Scientist: The target is a lipid/polyisoprenoid-binding YceI-like protein from Campylobacterota, possibly a single domain of it: MKKIVVTALSIASLFASECSVQNLTWTAYKTPLKLGVTGSFDKIAFTQGKQCLEGAKVTINKHSVNTKNPGRDRTLDQFFFSLLKGDIVAKILKVHEKRLDVAITLNGITKTVPFTYTKDGNLIQAKGVIDIFDFQGNKALASIAKACFDKHQGKTWNDVTLTFEIAQ

The starting design is a nanobody, numbered sequentially along its chain: EVKLVESGGGLVQPGGSLRLSCAASGSVSDFLFIGWYRQTPGKQRDLVADIIGDDGIDYGDSVKGRFTISRDNTKNTVYLQMNSLKPEDTAVYYCYGEISIFEVYWGQGTQVTVSS

Backbone model:
């Protein structure tokens, strides 16, 4: 029995590798040419999971939207994010060899979204796509589309590309 | 201020069942995460189950298929139905809730003991 006590367990438990999320971005699309608009959020809380990934979660204050354009940020907040129920959360439910299964809550609705990811040394880079309609976001999408009708040349797309990095 | 109060813990034989309740003083539908963690002495708290947003659910690997989390928004209560209990399920069970990025709440815990 004594070898178990050992230390092996103690060593493993003492050795918490801290990790962090960075470069969390969304890209939405406008105009018939599908031009991207990329942004993030200024208020994000990250909680790491087991071995960094499984169970890792973020909580995002939706009103902290930041596209580096204050006018656009106010328009997005007023006409899109303020119409959604609740803040945005995501949780990595399962880690596969080249895929993360990520629960994403938007508008109070939770969907499991596949993210492809790569690992380069201590950096994990992940990418996934959501459809705002899957989260019953059609009223919010119509609202921002109307508010930006001329700037979007009449077209606001429902797919959003999501990217994030985890540094181990 | 939100309070989370657990009840339903106790002593039960292996193979038995218990139902835990977590009563919230605020609306449970406002939580981004709400659910249950458990802790044995000297260990970190481990996820048992949580509800994510309105309808997402996550279970810890050791309890999948045996435990069921649910909530009743009209009673502002989250339940944990624990079936097929094993001695390794012995722990203090904590209700946990997160309303926003900086509003995290824990209950005081309820003891569950599974022993012949």
């Amino acid at each position: 029995m004594k070898k178990i006590v050992v230390t092996a367990l103690s060593i493993a438990s003492l050795f918490a590798s801290e990790c962090s999320v960075q470069n969390l971005t969304w890209t939405a699309y406008k105009t018939p040419l599908k031009l991207g608009v990329t942004g993030s959020f200024d208020k994000i809380a990250f909680t790491q999971g087991k071995q960094c990934l499984e169970g890792a979660k973020v909580t995002i204050n939706k009103h902290s939207v930041n596209t580096k354009n204050p006018g656009r940020d106010r328009t997005l907040d007023q006409f899109f994010f303020s119409l959604l129920k609740g803040d945005i959360v995501a949780k990595i439910l399962k880690v596969h060899e080249k895929r993360l299964d990520v629960a994403i809550t938007l508008n109070g609705i939770t969907k499991t979204v596949p993210f492809t990811y790569t690992k380069d040394g201590n950096l994990i880079q992940a990418k996934g796509v959501i459809d705002i309609f899957d989260f019953q976001g059609n009223k919010a999408l119509a609202s921002i589309a109307k508010a930006c009708f001329d700037k979007h040349q009449g077209k606001t797309w429902n797919d959003v590309t999501l990217t994030f990095e985890i540094a181990q | 201020e939100v309070k989370l109060v657990e009840s339903g813990g106790g002593l039960v034989q292996p193979g038995g069942s218990l139902r835990l309740s977590c009563a919230a003083s605020g609306s449970v539908s406002d939580f981004l995460f709400i659910g249950w963690y458990r802790q044995t002495p000297g260990k970190q708290r481990d996820l048992v189950a949580d509800i994510i947003g309105d309808d997402g659910i996550d279970y810890g690997d050791s309890v999948k298929g045996r435990f069921t989390i649910s909530r009743d928004n009209t009673k502002n209560t989250v339940y944990l139905q624990m079936n097929s209990l094993k001695p390794e399920d012995t722990a203090v069970y904590y209700c946990y809730g997160e309303i926003s990025i900086f509003e995290v709440y824990w209950g005081q815990g309820t003891q569950v003991t599974v022993s012949s």

How does it sit?

Colleague: Mostly against the target's strands. In CDR1, L32 and F33 cover target V89, with F33 also against K57. In CDR2, D50 and D58 form salt bridges with target K91, while I52 and D55 hydrogen-bond to target T110. CDR3 reaches the target's K57, T59 and K43 to A45. All the structures and outcomes here are computed from a model's score for the interface, and none is measured.

Scientist: Taking that as the reference, what about F33K+Y96L? F33 rests on target K57 and V89, and Y96 in CDR3 hydrogen-bonds to K57.

Colleague: Predicted binding is far weaker, and no reliable pose emerges. The pair removes two aromatic rings and brings a positive charge near a target lysine, but the effects can't be separated.

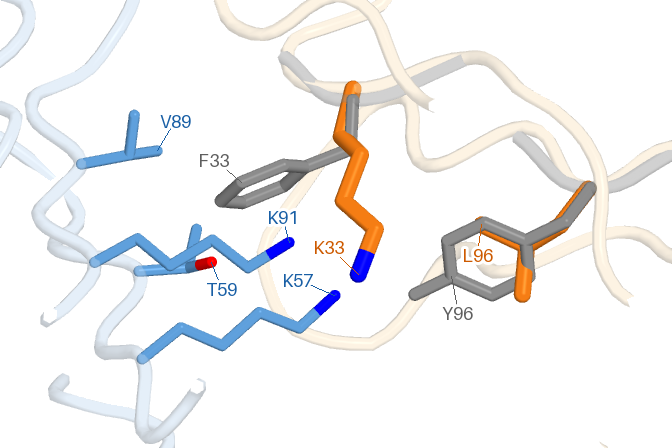
F33K+Y96L laid onto the earlier pose, with old side chains gray, new ones orange, and target K57, T59, V89 and K91 blue. In every panel, a dashed line is a polar contact in that particular model; a bond that most other predictions lack is treated as absent in the text.

Scientist: And F33L alone, replacing the ring on target K57 and V89 with an aliphatic side chain?

Colleague: It comes out far behind in the prediction, with no settled placement. Hydrophobicity alone seems insufficient. A flat ring probably covers the valine and the lysine's carbon stem better.

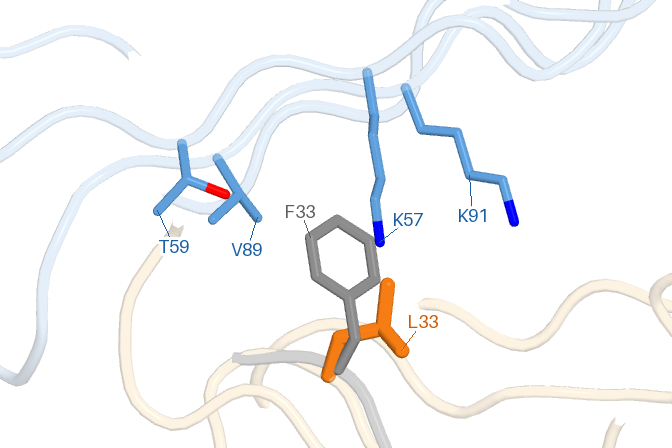
F33L laid onto the earlier pose, beside target K57, T59, V89 and K91.

Scientist: In CDR2, D54 has a salt bridge to target K85 and a backbone hydrogen bond to target G108. What does D54G do?

Colleague: It is inferior by the score, and its pose is uncertain. Glycine gives up the salt bridge and may loosen the loop, though I can't tell which matters.

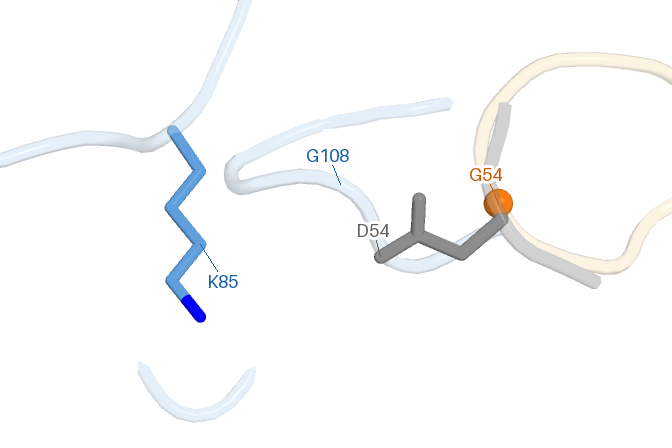
D54G with target K85 and G108.

Scientist: I52, also in CDR2, has a backbone hydrogen bond to target T110. How does I52L fare?

Colleague: Much weaker predicted binding, without a dependable pose. Leucine has the same backbone, so I suspect shape. Isoleucine branches at the beta carbon, which may help hold the loop in place.

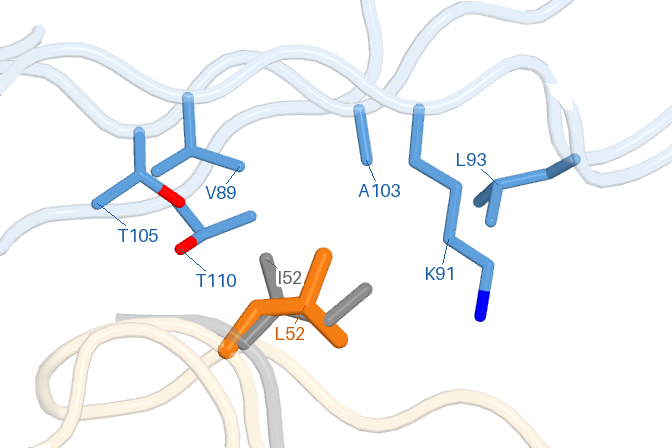
I52L with target V89, K91, L93, A103, T105 and T110.

Scientist: What about D58T? That CDR2 aspartate pairs with target K91 and leans on L93.

Colleague: The design falls far behind in the prediction and can't be placed with confidence. Threonine cannot form the salt bridge, which suggests that K91 needs an acidic partner here.

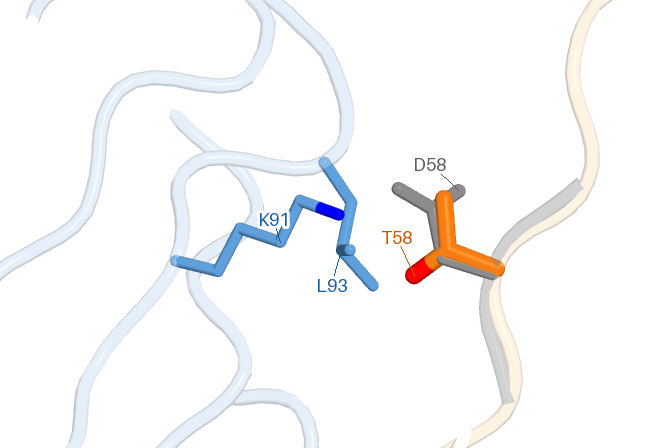
D58T laid onto the earlier pose, beside target K91 and L93.

Scientist: G56 in CDR2 only grazes target T110. What happens with G56F?

Colleague: Predicted binding is stronger, so this becomes the reference. The ring lies across target L93, A103 and T110, a largely nonpolar strand surface that glycine left uncovered. That burial apparently outweighs the loss of binder D55's hydrogen bond to the T110 backbone.

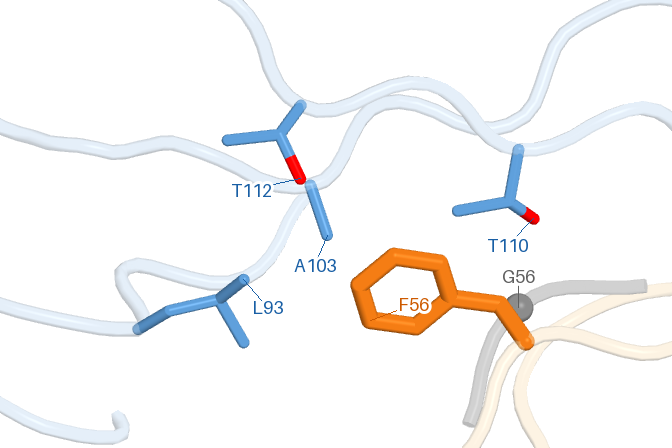
G56F with target L93, A103, T110 and T112.

Scientist: Then F56W+I101A? F56 covers that patch, and I101 in CDR3 sits against target K43, I44 and A45.

Colleague: Far inferior by the score, with no trustworthy pose. Tryptophan could be too bulky, or alanine too small to keep contact. Either or both could be responsible.

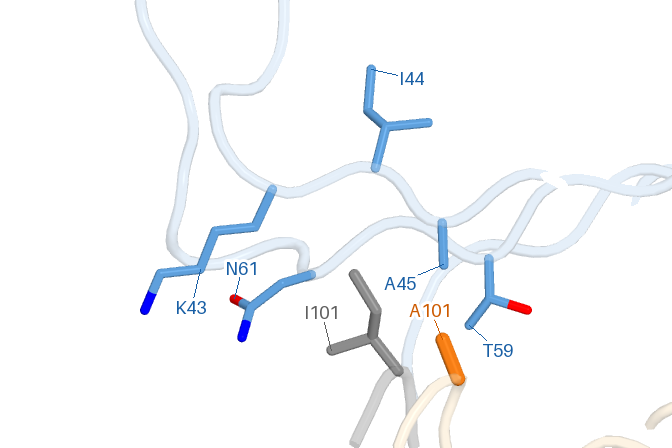
The I101A edit with target K43, I44, A45, T59 and N61.

Scientist: How about I52Y+D58Y? I52 has the backbone bond to target T110, and D58 contacts target K91 and L93.

Colleague: Predicted binding is much weaker, and the model finds no convincing placement. Two large rings may crowd CDR2, and the acid facing K91 is gone. Both positions have already proved sensitive on their own.

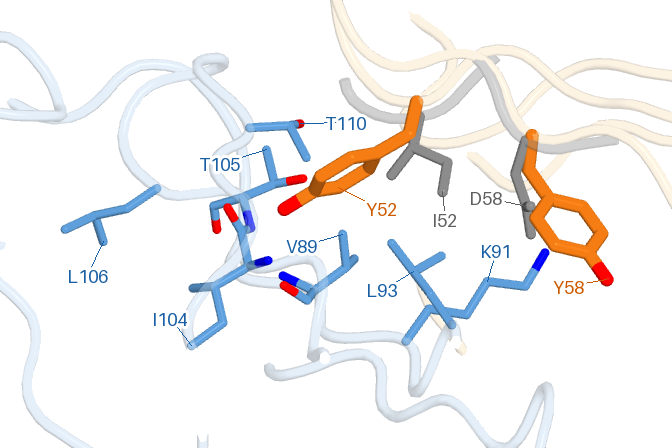
I52Y+D58Y laid onto the earlier pose, near target V89, K91, L93, T105 and T110.

Scientist: What does Y96R do in place of the tyrosine that hydrogen-bonds to target K57?

Colleague: It comes out behind the reference in the prediction. The arginine sits close to K57, so a hydrogen bond gives way to a pair of like charges. That is a plausible cost in this setting.

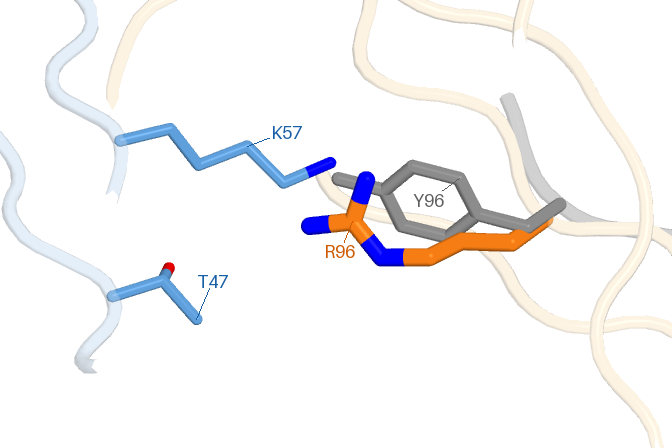
Y96R with target T47 and K57.

Scientist: And F56H, at the ring lying on target L93, A103 and T110?

Colleague: By the score it is far inferior, and the pose is unresolved. Histidine is smaller and more polar, so it probably makes a poor cover for leucine and alanine.

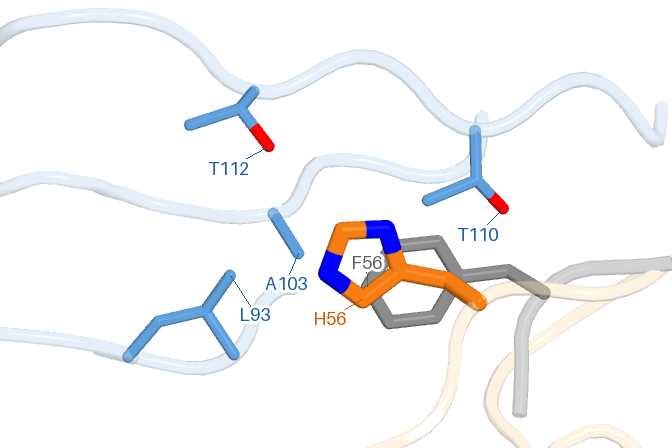
F56H with target L93, A103, T110 and T112.

Scientist: E98 in CDR3 has a salt bridge to target K57 and a hydrogen bond to T59. What about E98Y?

Colleague: Predicted binding becomes far weaker, leaving no reliable pose to inspect. Tyrosine removes the charge and adds a rigid ring, which may not fit where glutamate reached T59.

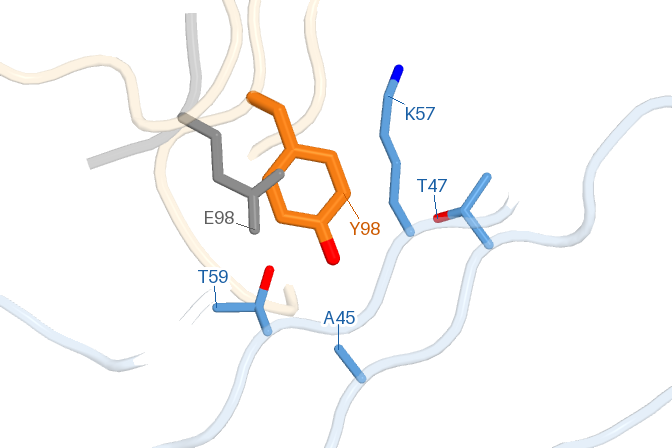
E98Y with target A45, T47, K57 and T59.

Scientist: F102, also in CDR3, rests against K43 in a target loop. How does F102G do?

Colleague: It comes out ahead in the prediction and is the new reference. Glycine makes no lasting contact with the target, so contacts don't explain the gain. Perhaps CDR3 settles more easily without the ring.

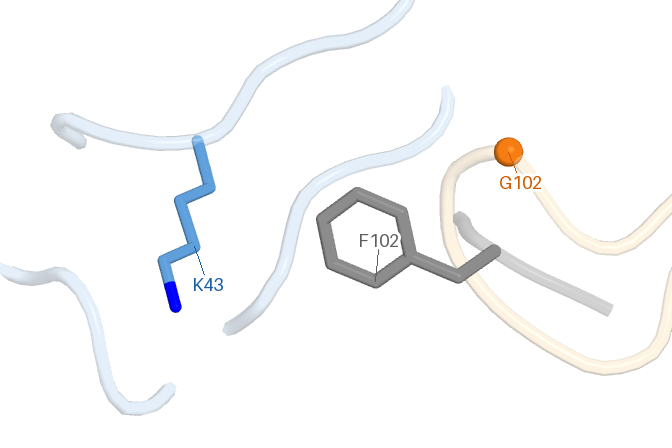
F102G with target K43.

Scientist: What about G53D+I101K? G53 in CDR2 skims target T105, G108 and T110, and I101 lies on target K43 to A45.

Colleague: That pair is far behind in the prediction, with no clear placement. Aspartate may crowd a close approach, and lysine brings a positive charge toward target K43. Neither edit is isolated here.

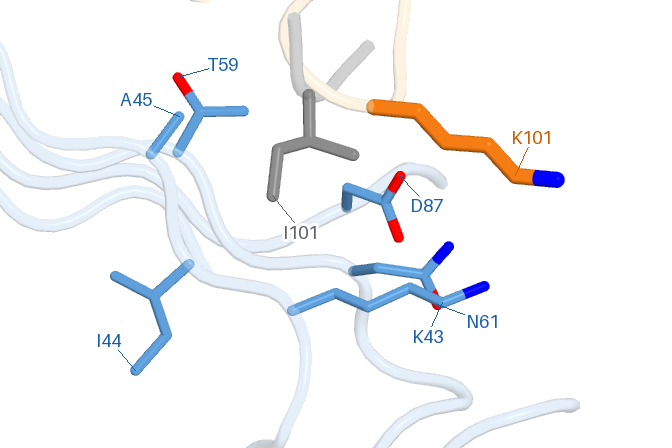
The I101K edit laid onto the earlier pose, near target K43, I44, A45, T59, N61 and D87.

Scientist: And G53Y, at the same glycine beside target T105, G108 and T110?

Colleague: Predicted binding is weaker. The tyrosine does lie against T105 and G108, and binder L32 and I101 gain contacts around target T59 to N61. But I52 and D54 lose their backbone hydrogen bonds to the target, and L32 leaves target D87. The ring seems to shift CDR2, at a cost the added contacts don't repay.

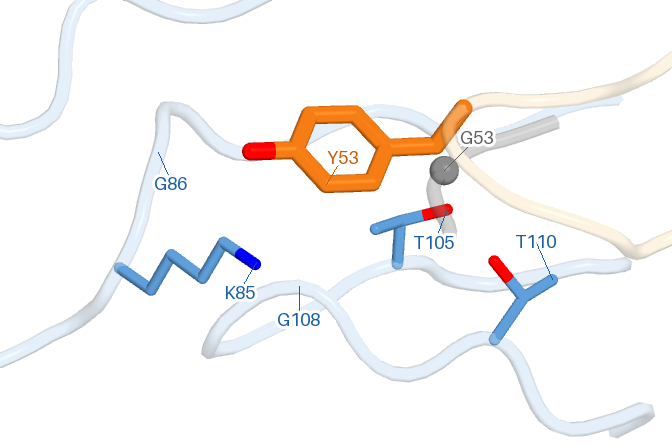
G53Y with target K85, G86, T105, G108 and T110.

Scientist: What does I101V do, trimming one carbon from the residue on target K43, I44 and A45?

Colleague: It is superior by the score and takes over as the reference. Valine keeps I44 and A45 and also reaches target T59, I60, N61 and D87. Binder L32 and F33 now meet T59 too, although E98 loses its salt bridge to target K57. The smaller side chain probably lets the nanobody nestle closer.

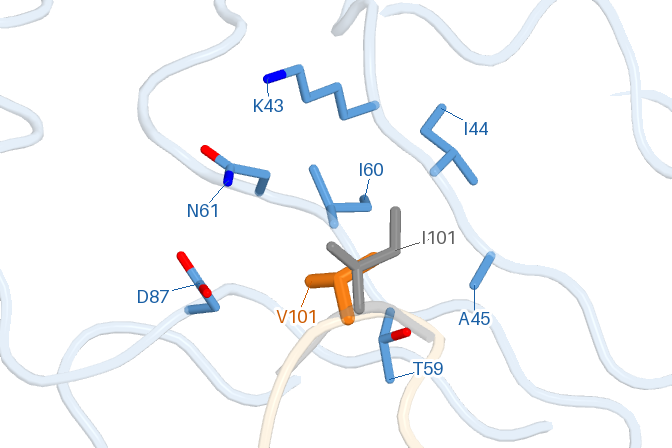
I101V with target K43, I44, A45, T59, I60, N61 and D87.

Scientist: How about D54R+Y96R? D54 contacts target K85 and G108, and in this reference Y96 only brushes target K57.

Colleague: Predicted binding is stronger, and both edits are carried forward. R54 merely grazes G108, without the old salt bridge or backbone bond. R96 is near the like-charged K57, and binder L32 and V101 lose touch with target D87. Those contacts don't account for the gain.

Scientist: But Y96R alone was behind. Does D54R get the credit?

Colleague: We can't say, because the reference has changed too. Y96 had already lost its hydrogen bond, so replacing it may cost less now. The result does suggest that the salt bridge to target K85 is dispensable here.

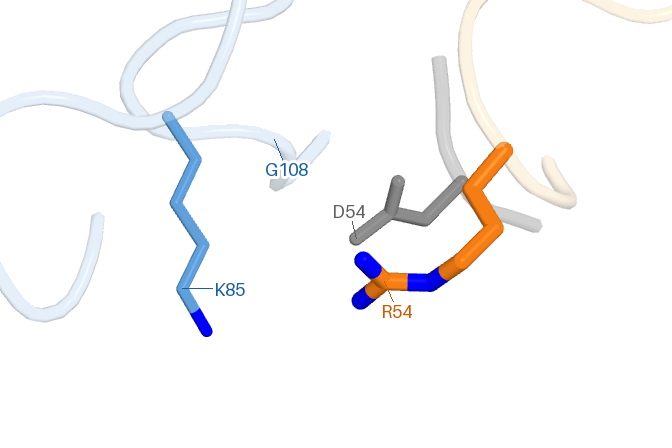
The D54R edit with target K85 and G108.

Scientist: I52 now leans on target K91. What happens with I52V?

Colleague: Predicted binding is about the same, so the reference keeps isoleucine. Valine makes only light contact with target V89, K91, T105 and T110. It shares the beta branch that leucine lacks, which fits the idea that shape matters here, although the leucine was in an earlier design.

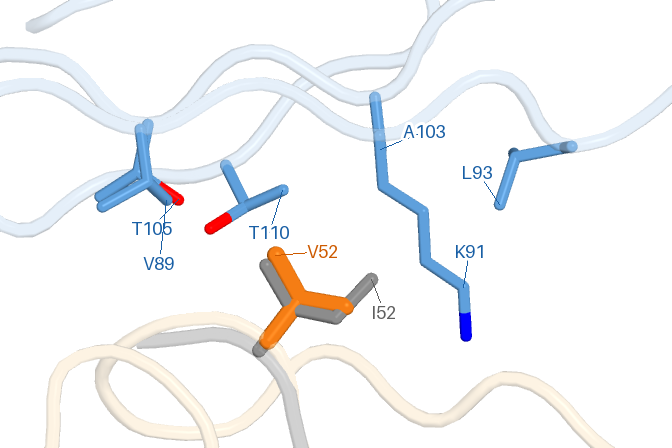
I52V with target V89, K91, L93, A103, T105 and T110.

Scientist: And F56Q, replacing the ring over target L93, A103 and T110?

Colleague: It is inferior by the score. Glutamine stays against T110 and adds a hydrogen bond to target T112, but leaves L93 and A103. As with histidine, a polar group seems a poor substitute for nonpolar cover.

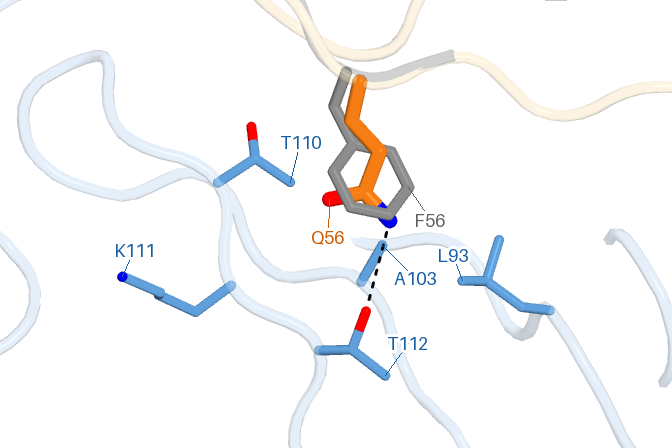
F56Q with target L93, A103, T110, K111 and T112.

Scientist: Which design is best overall?

Colleague: The one with D54R+G56F+Y96R+I101V+F102G. It is far ahead of the start in the prediction, with a confidently modelled interface: EVKLVESGGGLVQPGGSLRLSCAASGSVSDFLFIGWYRQTPGKQRDLVADIIGRDFIDYGDSVKGRFTISRDNTKNTVYLQMNSLKPEDTAVYYCRGEISVGEVYWGQGTQVTVSS

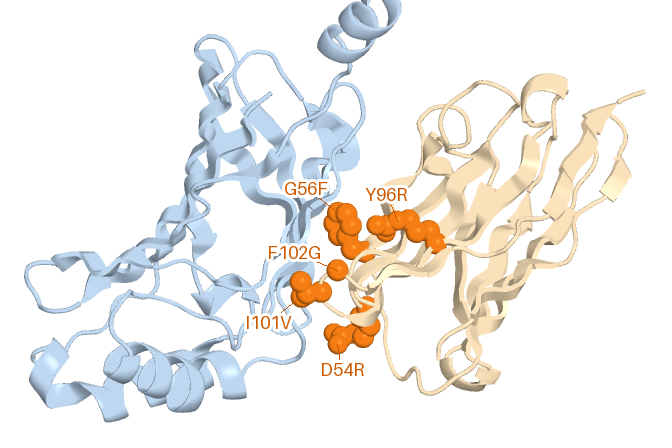
The whole final complex, with the target pale blue, the binder pale orange, and side chains that differ from the start as orange spheres.

Scientist: So what does this target want from a binder?

Colleague: The predictions favor nonpolar cover on its strands and acidic partners for its lysines. Phenylalanine suits binder position 33, over target K57, T59, V89 and K91, and position 56, over target L93, A103 and T110. A compact valine at 101 fits between the target's K43 to A45 and T59 to N61.

Among the polar contacts, binder D58 pairs with target K91, and E98 hydrogen-bonds to target T59. In the final model, binder D50 bridges target K57 and K91, and framework Y37 hydrogen-bonds to K57, though neither was edited. The loops seem to prefer a beta-branched residue at 52 and glycine at 53 and 102. The arginines at 54 and 96 are supported only as a pair, in this background.

The predictions argue against leucine at 33 or 52, polar residues at 56, glycine at 54, tyrosine at 53 or 98, and removing the acid at 58.